Sequence variants of a minibinder against a DUF3168 domain-containing protein

The target was the DUF3168 domain-containing protein from Ligilactobacillus salivarius.

Target sequence: METPFLIIYKGIIKQLRANEGLKDIQIKTPSQDFKKLPVIIMQLINGVPEKIVKNARVYDYEFQFDVVTDKDNLVRGLEIAYQLMDILRNLNIDEYQIALLDDINLSSFIDSSTTQILNRQVLDVRFQIIEENII

Starting sequence of the 72-residue minibinder: LKRGERTLPQTRALLRETSRAFVREANRFMVVFLAKGFDNDGDPEVIEAVRRFKGAAQADIETYEELDEQLQ

Here is the predicted structure of the unmutated complex.
Amino acid sequence: METPFLIIYKGIIKQLRANEGLKDIQIKTPSQDFKKLPVIIMQLINGVPEKIVKNARVYDYEFQFDVVTDKDNLVRGLEIAYQLMDILRNLNIDEYQIALLDDINLSSFIDSSTTQILNRQVLDVRFQIIEENII
Amino acid sequence: LKRGERTLPQTRALLRETSRAFVREANRFMVVFLAKGFDNDGDPEVIEAVRRFKGAAQADIETYEELDEQLQ
């Protein structure tokens, strides 16, 4: 039996790769270097059980997605971010109840911390997952 | 210390540790999975990453259960 985190993570990746506008965009973690843009950086921020009932657990998982484009491609970065938001709002994984705990927060800014100027669109997403039929 | 021997502050401290470990192992799994892909579920690195993540997740869940018992 896979944990809810693995199911959600794999589901998100599958839906990103199925989307015609997003399928060719690299997905990386914060610890990985990237040379090619655009890139989506995905990170789990927090994941804890919220409540335990007899035959179900309710989980709260907080992810951060960071859409990175070069300085000349702000509009492309925003387009990617909104497509990603749509996927996350409509995430459907069979046999699990998944809901957003809050509206997805989008923060847009310019990153000049390296030698390259980058546009970053940061999405903060909180999922509630109900894992049923545990003993 | 065993479950049932910890005080409430000790259980809260343990929960912080197990929750940090859960997030750390989840992110490490993501590194391995992205490098190996879905088709490599049999890859020893993927298997080990999943094992580590599941162990951390179980420890975190068990610590939450202990805290809940102490607060009843």
């Amino acid at each position: 039996m896979e944990t809810p985190f693995l199911i959600i993570y794999k589901g998100i990746i599958k839906q990103l790769r199925a989307n015609e506008g997003l399928k060719d965009i690299q997905i990386k973690t914060p610890s990985q270097d990237f040379k090619k843009l655009p890139v989506i950086i995905m990170q789990l921020i927090n994941g804890v059980p919220e409540k335990i009932v007899k035959n179900a657990r309710v989980y709260d998982y907080e992810f951060q997605f960071d859409v990175v484009t070069d300085k000349d491609n702000l509009v492309r970065g925003l387009e990617i971010a909104y497509q990603l938001m749509d996927i996350l709002r409509n995430l459907n994984i069979d046999e699990y109840q998944i809901a957003l705990l809050d509206d997805i927060n989008l923060s847009s800014f310019i990153d000049s911390s390296t030698t390259q100027i980058l546009n970053r669109q940061v999405l903060d997403v909180r999922f509630q997952i109900i894992e049923e039929n545990i003993i | 210390l065993k479950r049932g021997e910890r005080t409430l502050p000790q259980t809260r401290a343990l929960l912080r540790e197990t929750s940090r470990a859960f997030v750390r192992e989840a992110n490490r799994f993501m590194v391995v999975f992205l490098a190996k892909g879905f088709d490599n579920d049999g890859d020893p690195e993927v298997i080990e990453a999943v094992r580590r993540f599941k162990g951390a997740a179980q420890a975190d869940i068990e610590t939450y259960e202990e805290l809940d018992e102490q607060l009843q």

Every structure and binding outcome described here came from computation, and none was measured in an experiment.

1. The first round made the change F22→Y in the binder, and computed binding went down. F22, on helix 1, had rested against G47 and Y61 of the target, whereas the tyrosine variant could not be placed with confidence. Tyrosine adds only a hydroxyl, which suggested that a polar group was unwelcome at the tip of this ring. The starting design remained the parent sequence.

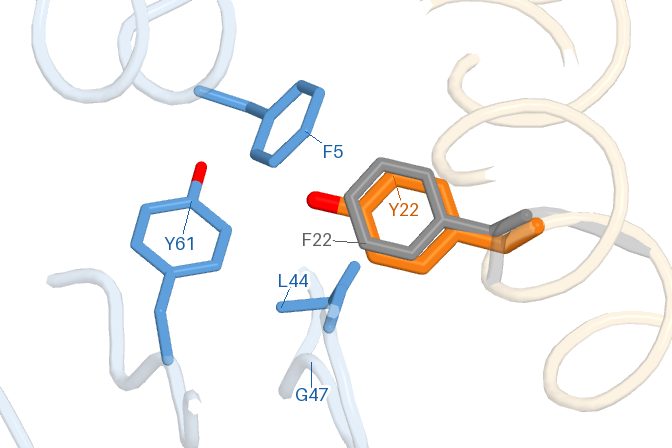
The binder change F22→Y, with the old side chain in gray, the new one in orange, and target residues F5, L44, G47 and Y61 in blue. Here and below, any dashes link polar atoms that lie close in one sampled model; only those that persist from model to model count as bonds in the text.

2. F33→E was predicted to be very harmful. The phenylalanine, further along helix 1, had lain against target Y9 and K10, and no reliable bound arrangement emerged with glutamate. Although a nearby lysine might seem to invite an acid, the cost of partly burying a charge may have outweighed any attraction. The change was discarded.

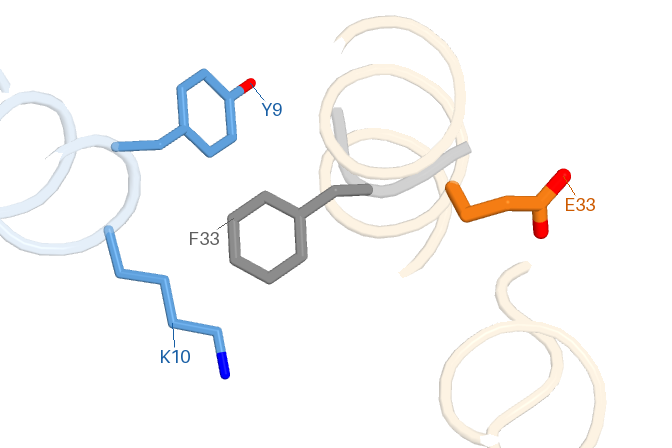
F33→E beside target Y9 and K10, with the variant superimposed on the pose of the parent sequence.

3. With D60→L, the design was far less likely to bind, by the model. The aspartate on helix 2 had only grazed target G47 and P49, and the position of the leucine variant on the target was uncertain. Such marginal contacts did not explain so large a loss. The parent sequence kept D60.

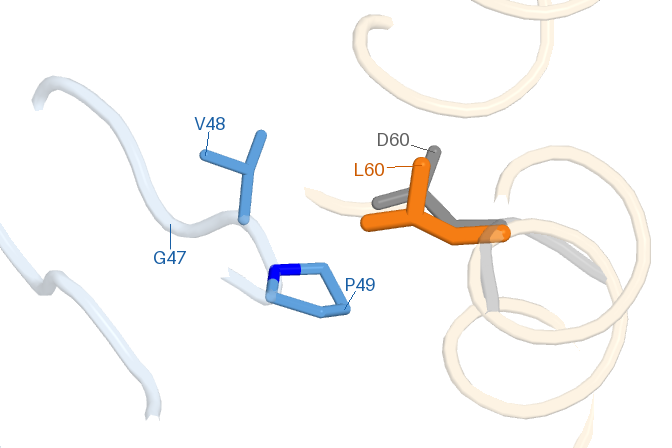
D60→L near target G47, V48 and P49, with the variant overlaid on the pose of the parent sequence.

4. The predicted effect of F38→L was positive. In the binder's loop, F38 had touched K10, I13 and K14 on a target helix. Leucine kept the packing with I13 and K14, while binder F22 gained a contact with target P49. A smaller aliphatic group may have fitted more easily against the isoleucine and the hydrocarbon stem of the lysine. This variant became the parent sequence.

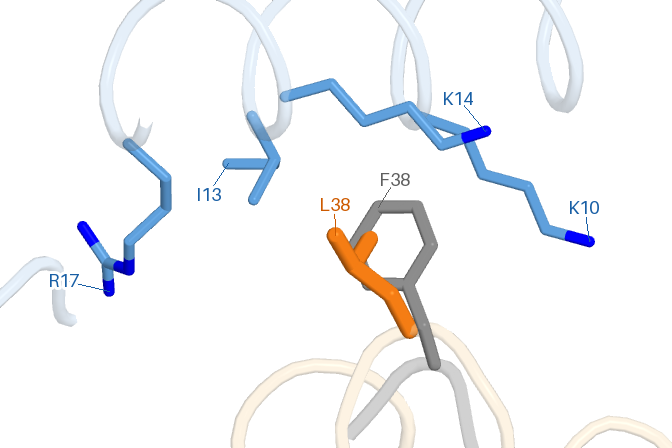
F38→L alongside target residues K10, I13, K14 and R17.

5. Computed binding went up with V31→E + Y64→R. On helix 1, valine had contacted only target T29. Glutamate lay against both T29 and Q32, hydrogen-bonded to S31 and formed a backbone hydrogen bond with Q32. On helix 2, arginine met target V48 just as tyrosine had. Elsewhere, binder F29 and F33 traded target Y9 for F5 and L6, respectively. A better match to the polar target loop was a plausible reason for the gain, but neither change was tested alone. Both were carried forward.

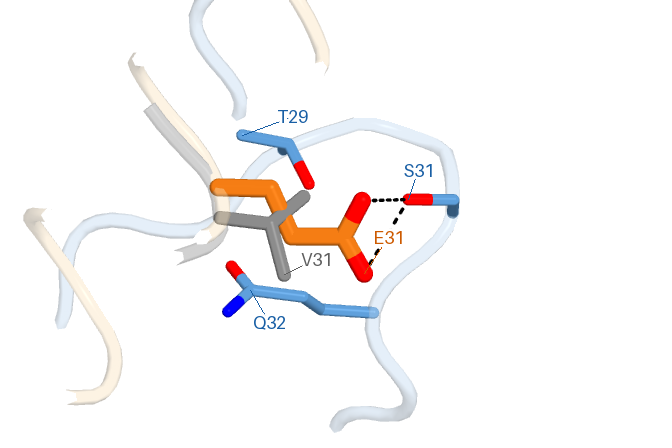
V31→E with T29, S31 and Q32 of the target.

6. F22→T + L34→W was predicted to diminish binding greatly. Of these two helix 1 residues, F22 had covered target L44, G47 and P49, and L34 had sat against target I27 and K28. The variant yielded no trustworthy complex. Threonine may have supplied too little nonpolar surface, or tryptophan too much bulk, but their effects could not be separated. Neither was retained.

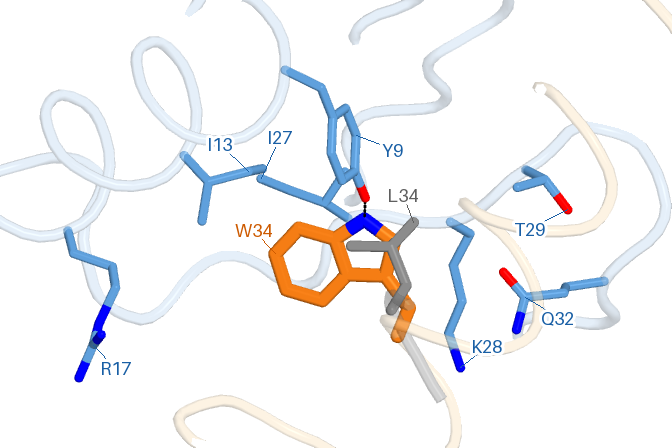
L34→W among target residues including Y9, I13, I27 and K28.

7. For M30→I + A57→L, the predicted effect was strongly negative. M30 had reached from helix 1 to target F5, Y9, Q43 and L44. Isoleucine kept F5 and Y9 and picked up T29, but lost both strand residues and a backbone hydrogen bond with Y9. On helix 2, L57 added target T3 to the existing P49 contact. The shorter, branched isoleucine probably lacked methionine's reach, although crowding by the leucine could also have contributed. The parent sequence stood.

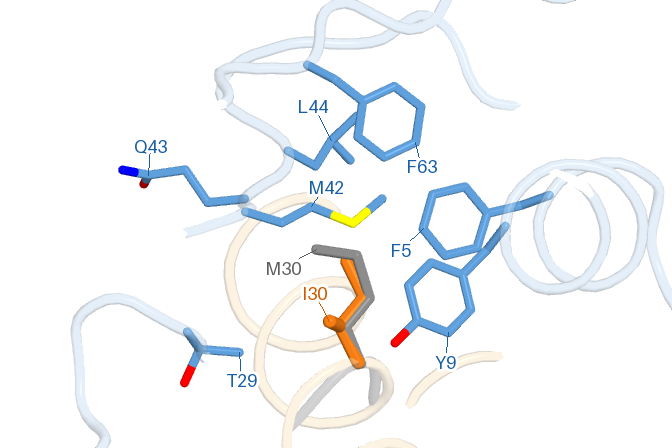
M30→I surrounded by target F5, Y9, T29, M42, Q43, L44 and F63.

8. A35→D was predicted to be harmless, with no clear benefit. Alanine and aspartate alike made only glancing contact with target Q32 from this site late in helix 1. The position seemed to lie at the rim of the interface, where a charge could stay in water. The change was not adopted.

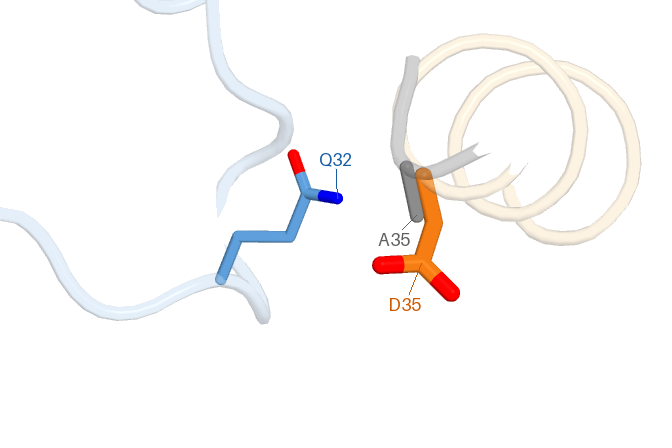
A35→D next to target Q32.

9. After D60→I, computed binding stayed about level. Aspartate had rested on target P49, and isoleucine extended that contact to V48. Binder L15 also reached target V48, but binder F22 exchanged target P49 for Y61, and binder M30 lost its backbone hydrogen bond with target Y9. These shifts may have cancelled out. The contrast with leucine in round 3 was unexplained, though the parent sequence had differed. D60 stayed.

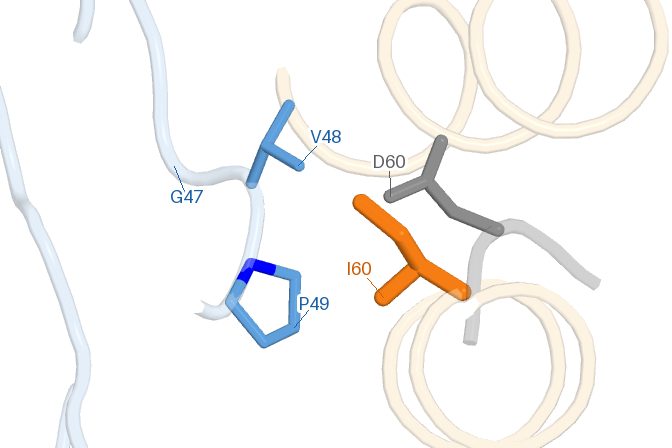
D60→I beside target G47, V48 and P49.

10. D41→E + A57→I made the design less likely to bind, by the model. In the binder's loop, D41 had formed a salt bridge with target K10, despite lying near the like charge of target E2. The longer glutamate held no stable contact. I57 touched target T3 as well as P49, while binder F53 lost its hold on T3. Either the missing salt bridge or crowding at position 57 could have been responsible, and both changes were dropped.

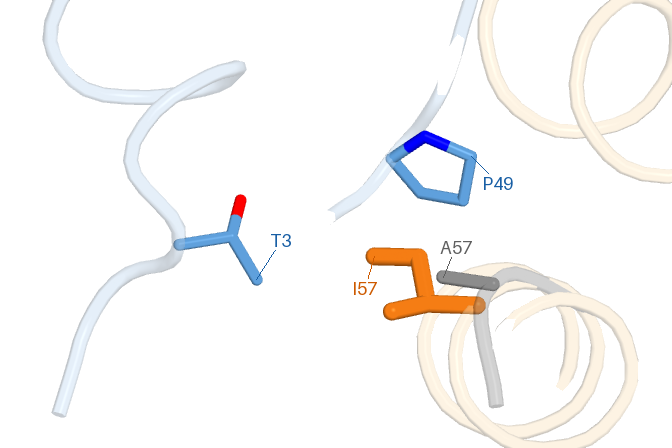
A57→I with target residues T3 and P49.

11. The predicted effect of R64→W was roughly neutral. Tryptophan preserved the helix 2 contact with target V48 and added one with K51, while binder L38 lost a backbone hydrogen bond with target K10. Tyrosine, arginine and tryptophan had all reached V48, so the contact apparently did not depend on one particular chemistry. The parent sequence retained R64.

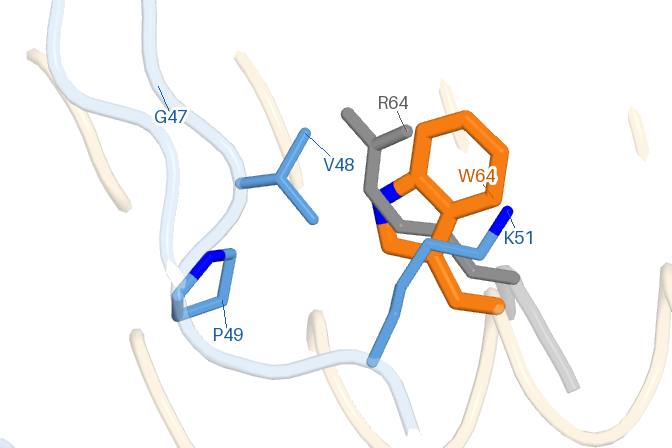
R64→W near target G47, V48, P49 and K51.

12. With F22→V + E31→Y, computed binding went down sharply. Where F22 had spanned target L44, G47 and P49, valine scarcely reached G47. Y31 still leaned on target Q32, but gave up the T29 contact and the hydrogen bonds with S31 and Q32. Helix 1 thus lost nonpolar packing at one site and polar pairing at another, and either might have dominated. The pair was rejected.

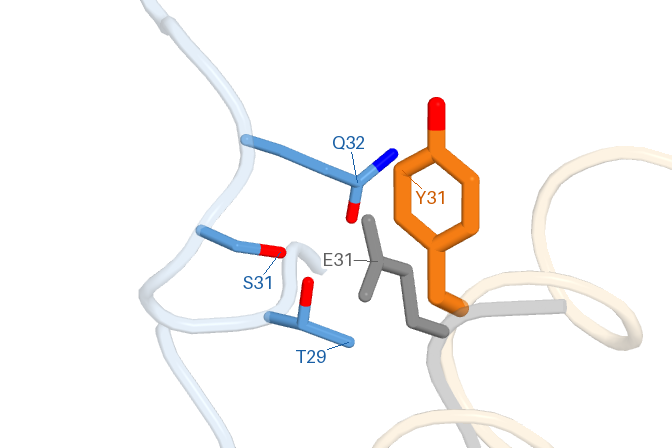
E31→Y alongside target T29, S31 and Q32.

13. N27→L was predicted to be highly harmful. From helix 1, the asparagine had lain against target Q43 and L44 and hydrogen-bonded to the L44 backbone. Leucine kept only the Q43 contact, and binder M30 also lost touch with L44. Although similar in size, leucine has no side-chain amide, so it probably left a backbone group on the target strand without a partner. N27 was kept.

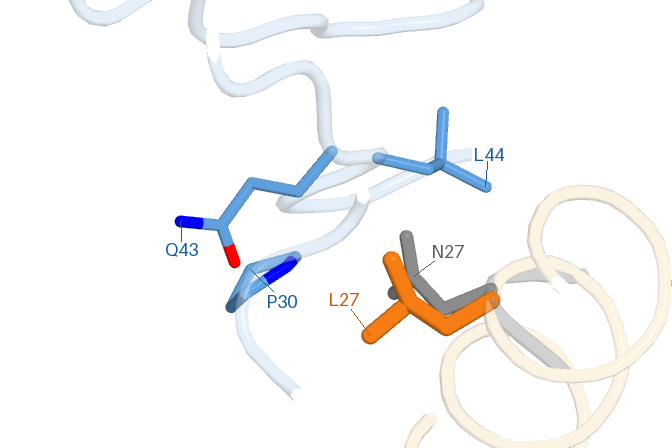
Binder N27→L with target P30, Q43 and L44.

14. F33→V was predicted to boost binding. The ring had pressed against target L6 and K10, whereas valine only brushed Y9 and K10. Its neighbours, however, rearranged: binder F29 regained target Y9, and binder M30 reached target M42 and F63 while giving up L44 and the hydrogen bond with Y9. Removing bulk without adding the charge tried in round 2 may have let helix 1 settle better against these hydrophobic residues. The variant became the new parent sequence.

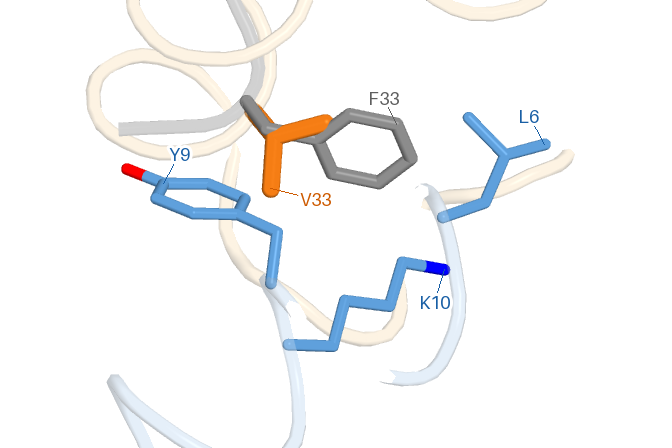
F33→V beside L6, Y9 and K10 of the target.

15. By the model, F22→E left the design much less likely to bind. Phenylalanine had covered target G47 and P49, but glutamate hardly met G47. On helix 2, I61 also lost target P49 and E50, and F53 lost target T3. A carboxylate was presumably a poor substitute for a flat, nonpolar ring over glycine and proline, in keeping with the other replacements of F22. The parent sequence was unchanged.

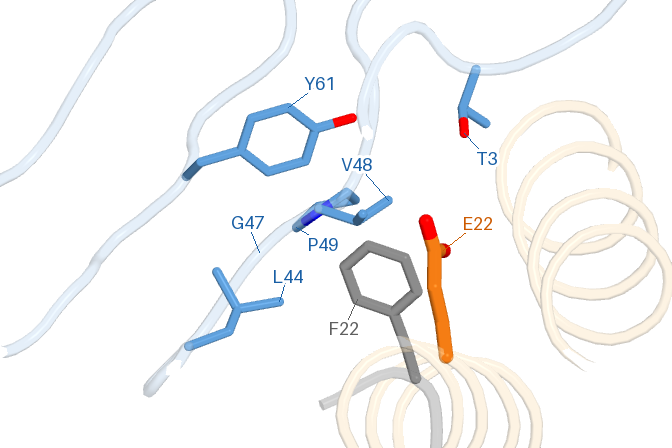
F22→E among target residues including L44, G47, P49 and Y61.

16. N27→I had a large negative predicted effect. The new isoleucine touched target Q43 but lost both the packing and the backbone hydrogen bond with L44, and binder M30 no longer reached target F63. Two differently shaped hydrophobic residues had now fared alike here, which pointed to the missing hydrogen bond as the likely cause. The asparagine remained.

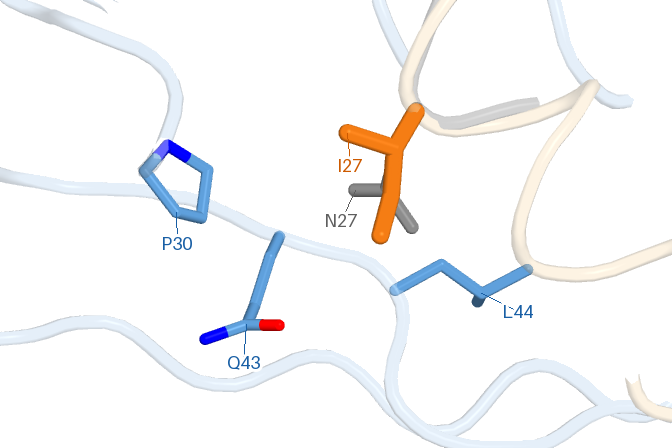
Binder N27→I next to target P30, Q43 and L44.

17. Computed binding was essentially unchanged by A57→V. Valine turned alanine's faint contact with target P49 into a firmer one, but I61, a turn further along helix 2, lost its own contact with that proline. One nonpolar contact appeared to have replaced another, and the change was not carried forward.

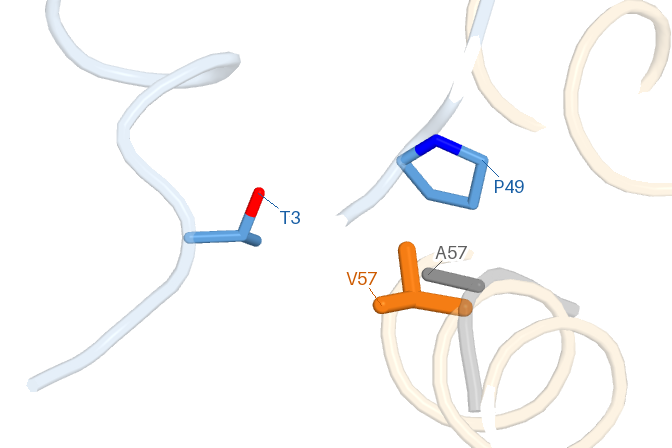
A57→V near target T3 and P49.

18. D60→F was predicted to diminish binding. Phenylalanine lay against target V48 and P49, where aspartate had met only P49, and binder R64 lost its contact with V48. The ring may have displaced the arginine, although this would not account for the leucine result in round 3. None of the hydrophobic residues tried here improved on aspartate, and the parent sequence was kept.

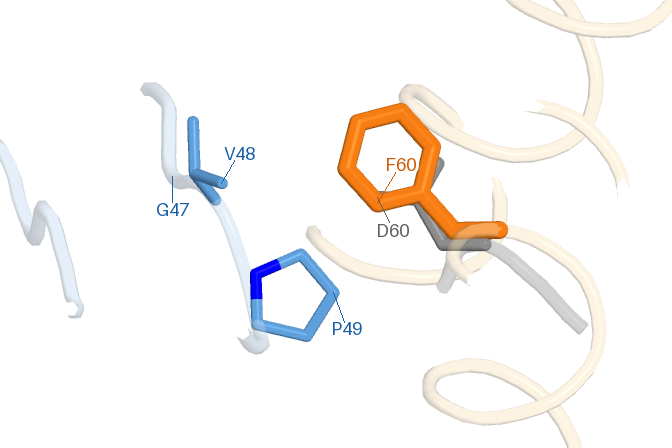
D60→F with G47, V48 and P49 of the target.

The best design overall came from round 14 and carried V31→E + F33→V + F38→L + Y64→R. By the model, it was far more likely to bind than the starting design, and its interface was predicted with confidence.

Final sequence: LKRGERTLPQTRALLRETSRAFVREANRFMEVVLAKGLDNDGDPEVIEAVRRFKGAAQADIETREELDEQLQ

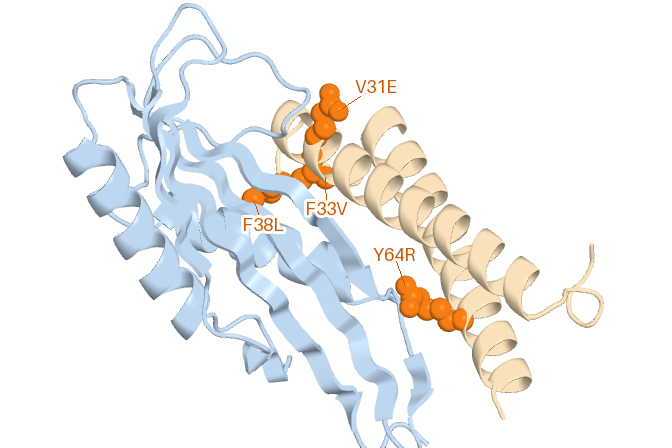
The whole final complex, with the target in pale blue, the binder in pale orange, and the side chains that differ from the start as orange spheres.

Against this target, the predictions favored a first helix that combined nonpolar packing with specific hydrogen bonds. The clearest preferences were phenylalanine at binder position 22, over target G47 and P49, and asparagine at 27, bonded to the backbone of target L44. At 33, a small nonpolar residue was preferred to a ring. The best design also had a flexible methionine at 30 reaching target F5, Y9, M42 and F63, a glutamate at 31 bonded to target S31 and Q32, and a leucine at 34 against target Y9, I13, I27 and K28. These last three positions were varied only in paired changes, so their individual importance was less certain.

In the binder's loop, the predictions favored leucine at 38 against target I13 and K14, accompanied by D39 and D41 in salt bridges with target K14 and K10, respectively. On helix 2, the unvaried V50, F53 and K54 met the target's N-terminal region, and I61 met target P49 and E50. Added hydrophobic bulk at binder positions 57, 60 and 64 brought no predicted gain and sometimes accompanied a loss, even where it created contacts. The predictions argued most strongly against a hydrophobic residue at binder position 27, an acid at 33, and giving up the nonpolar ring at 22.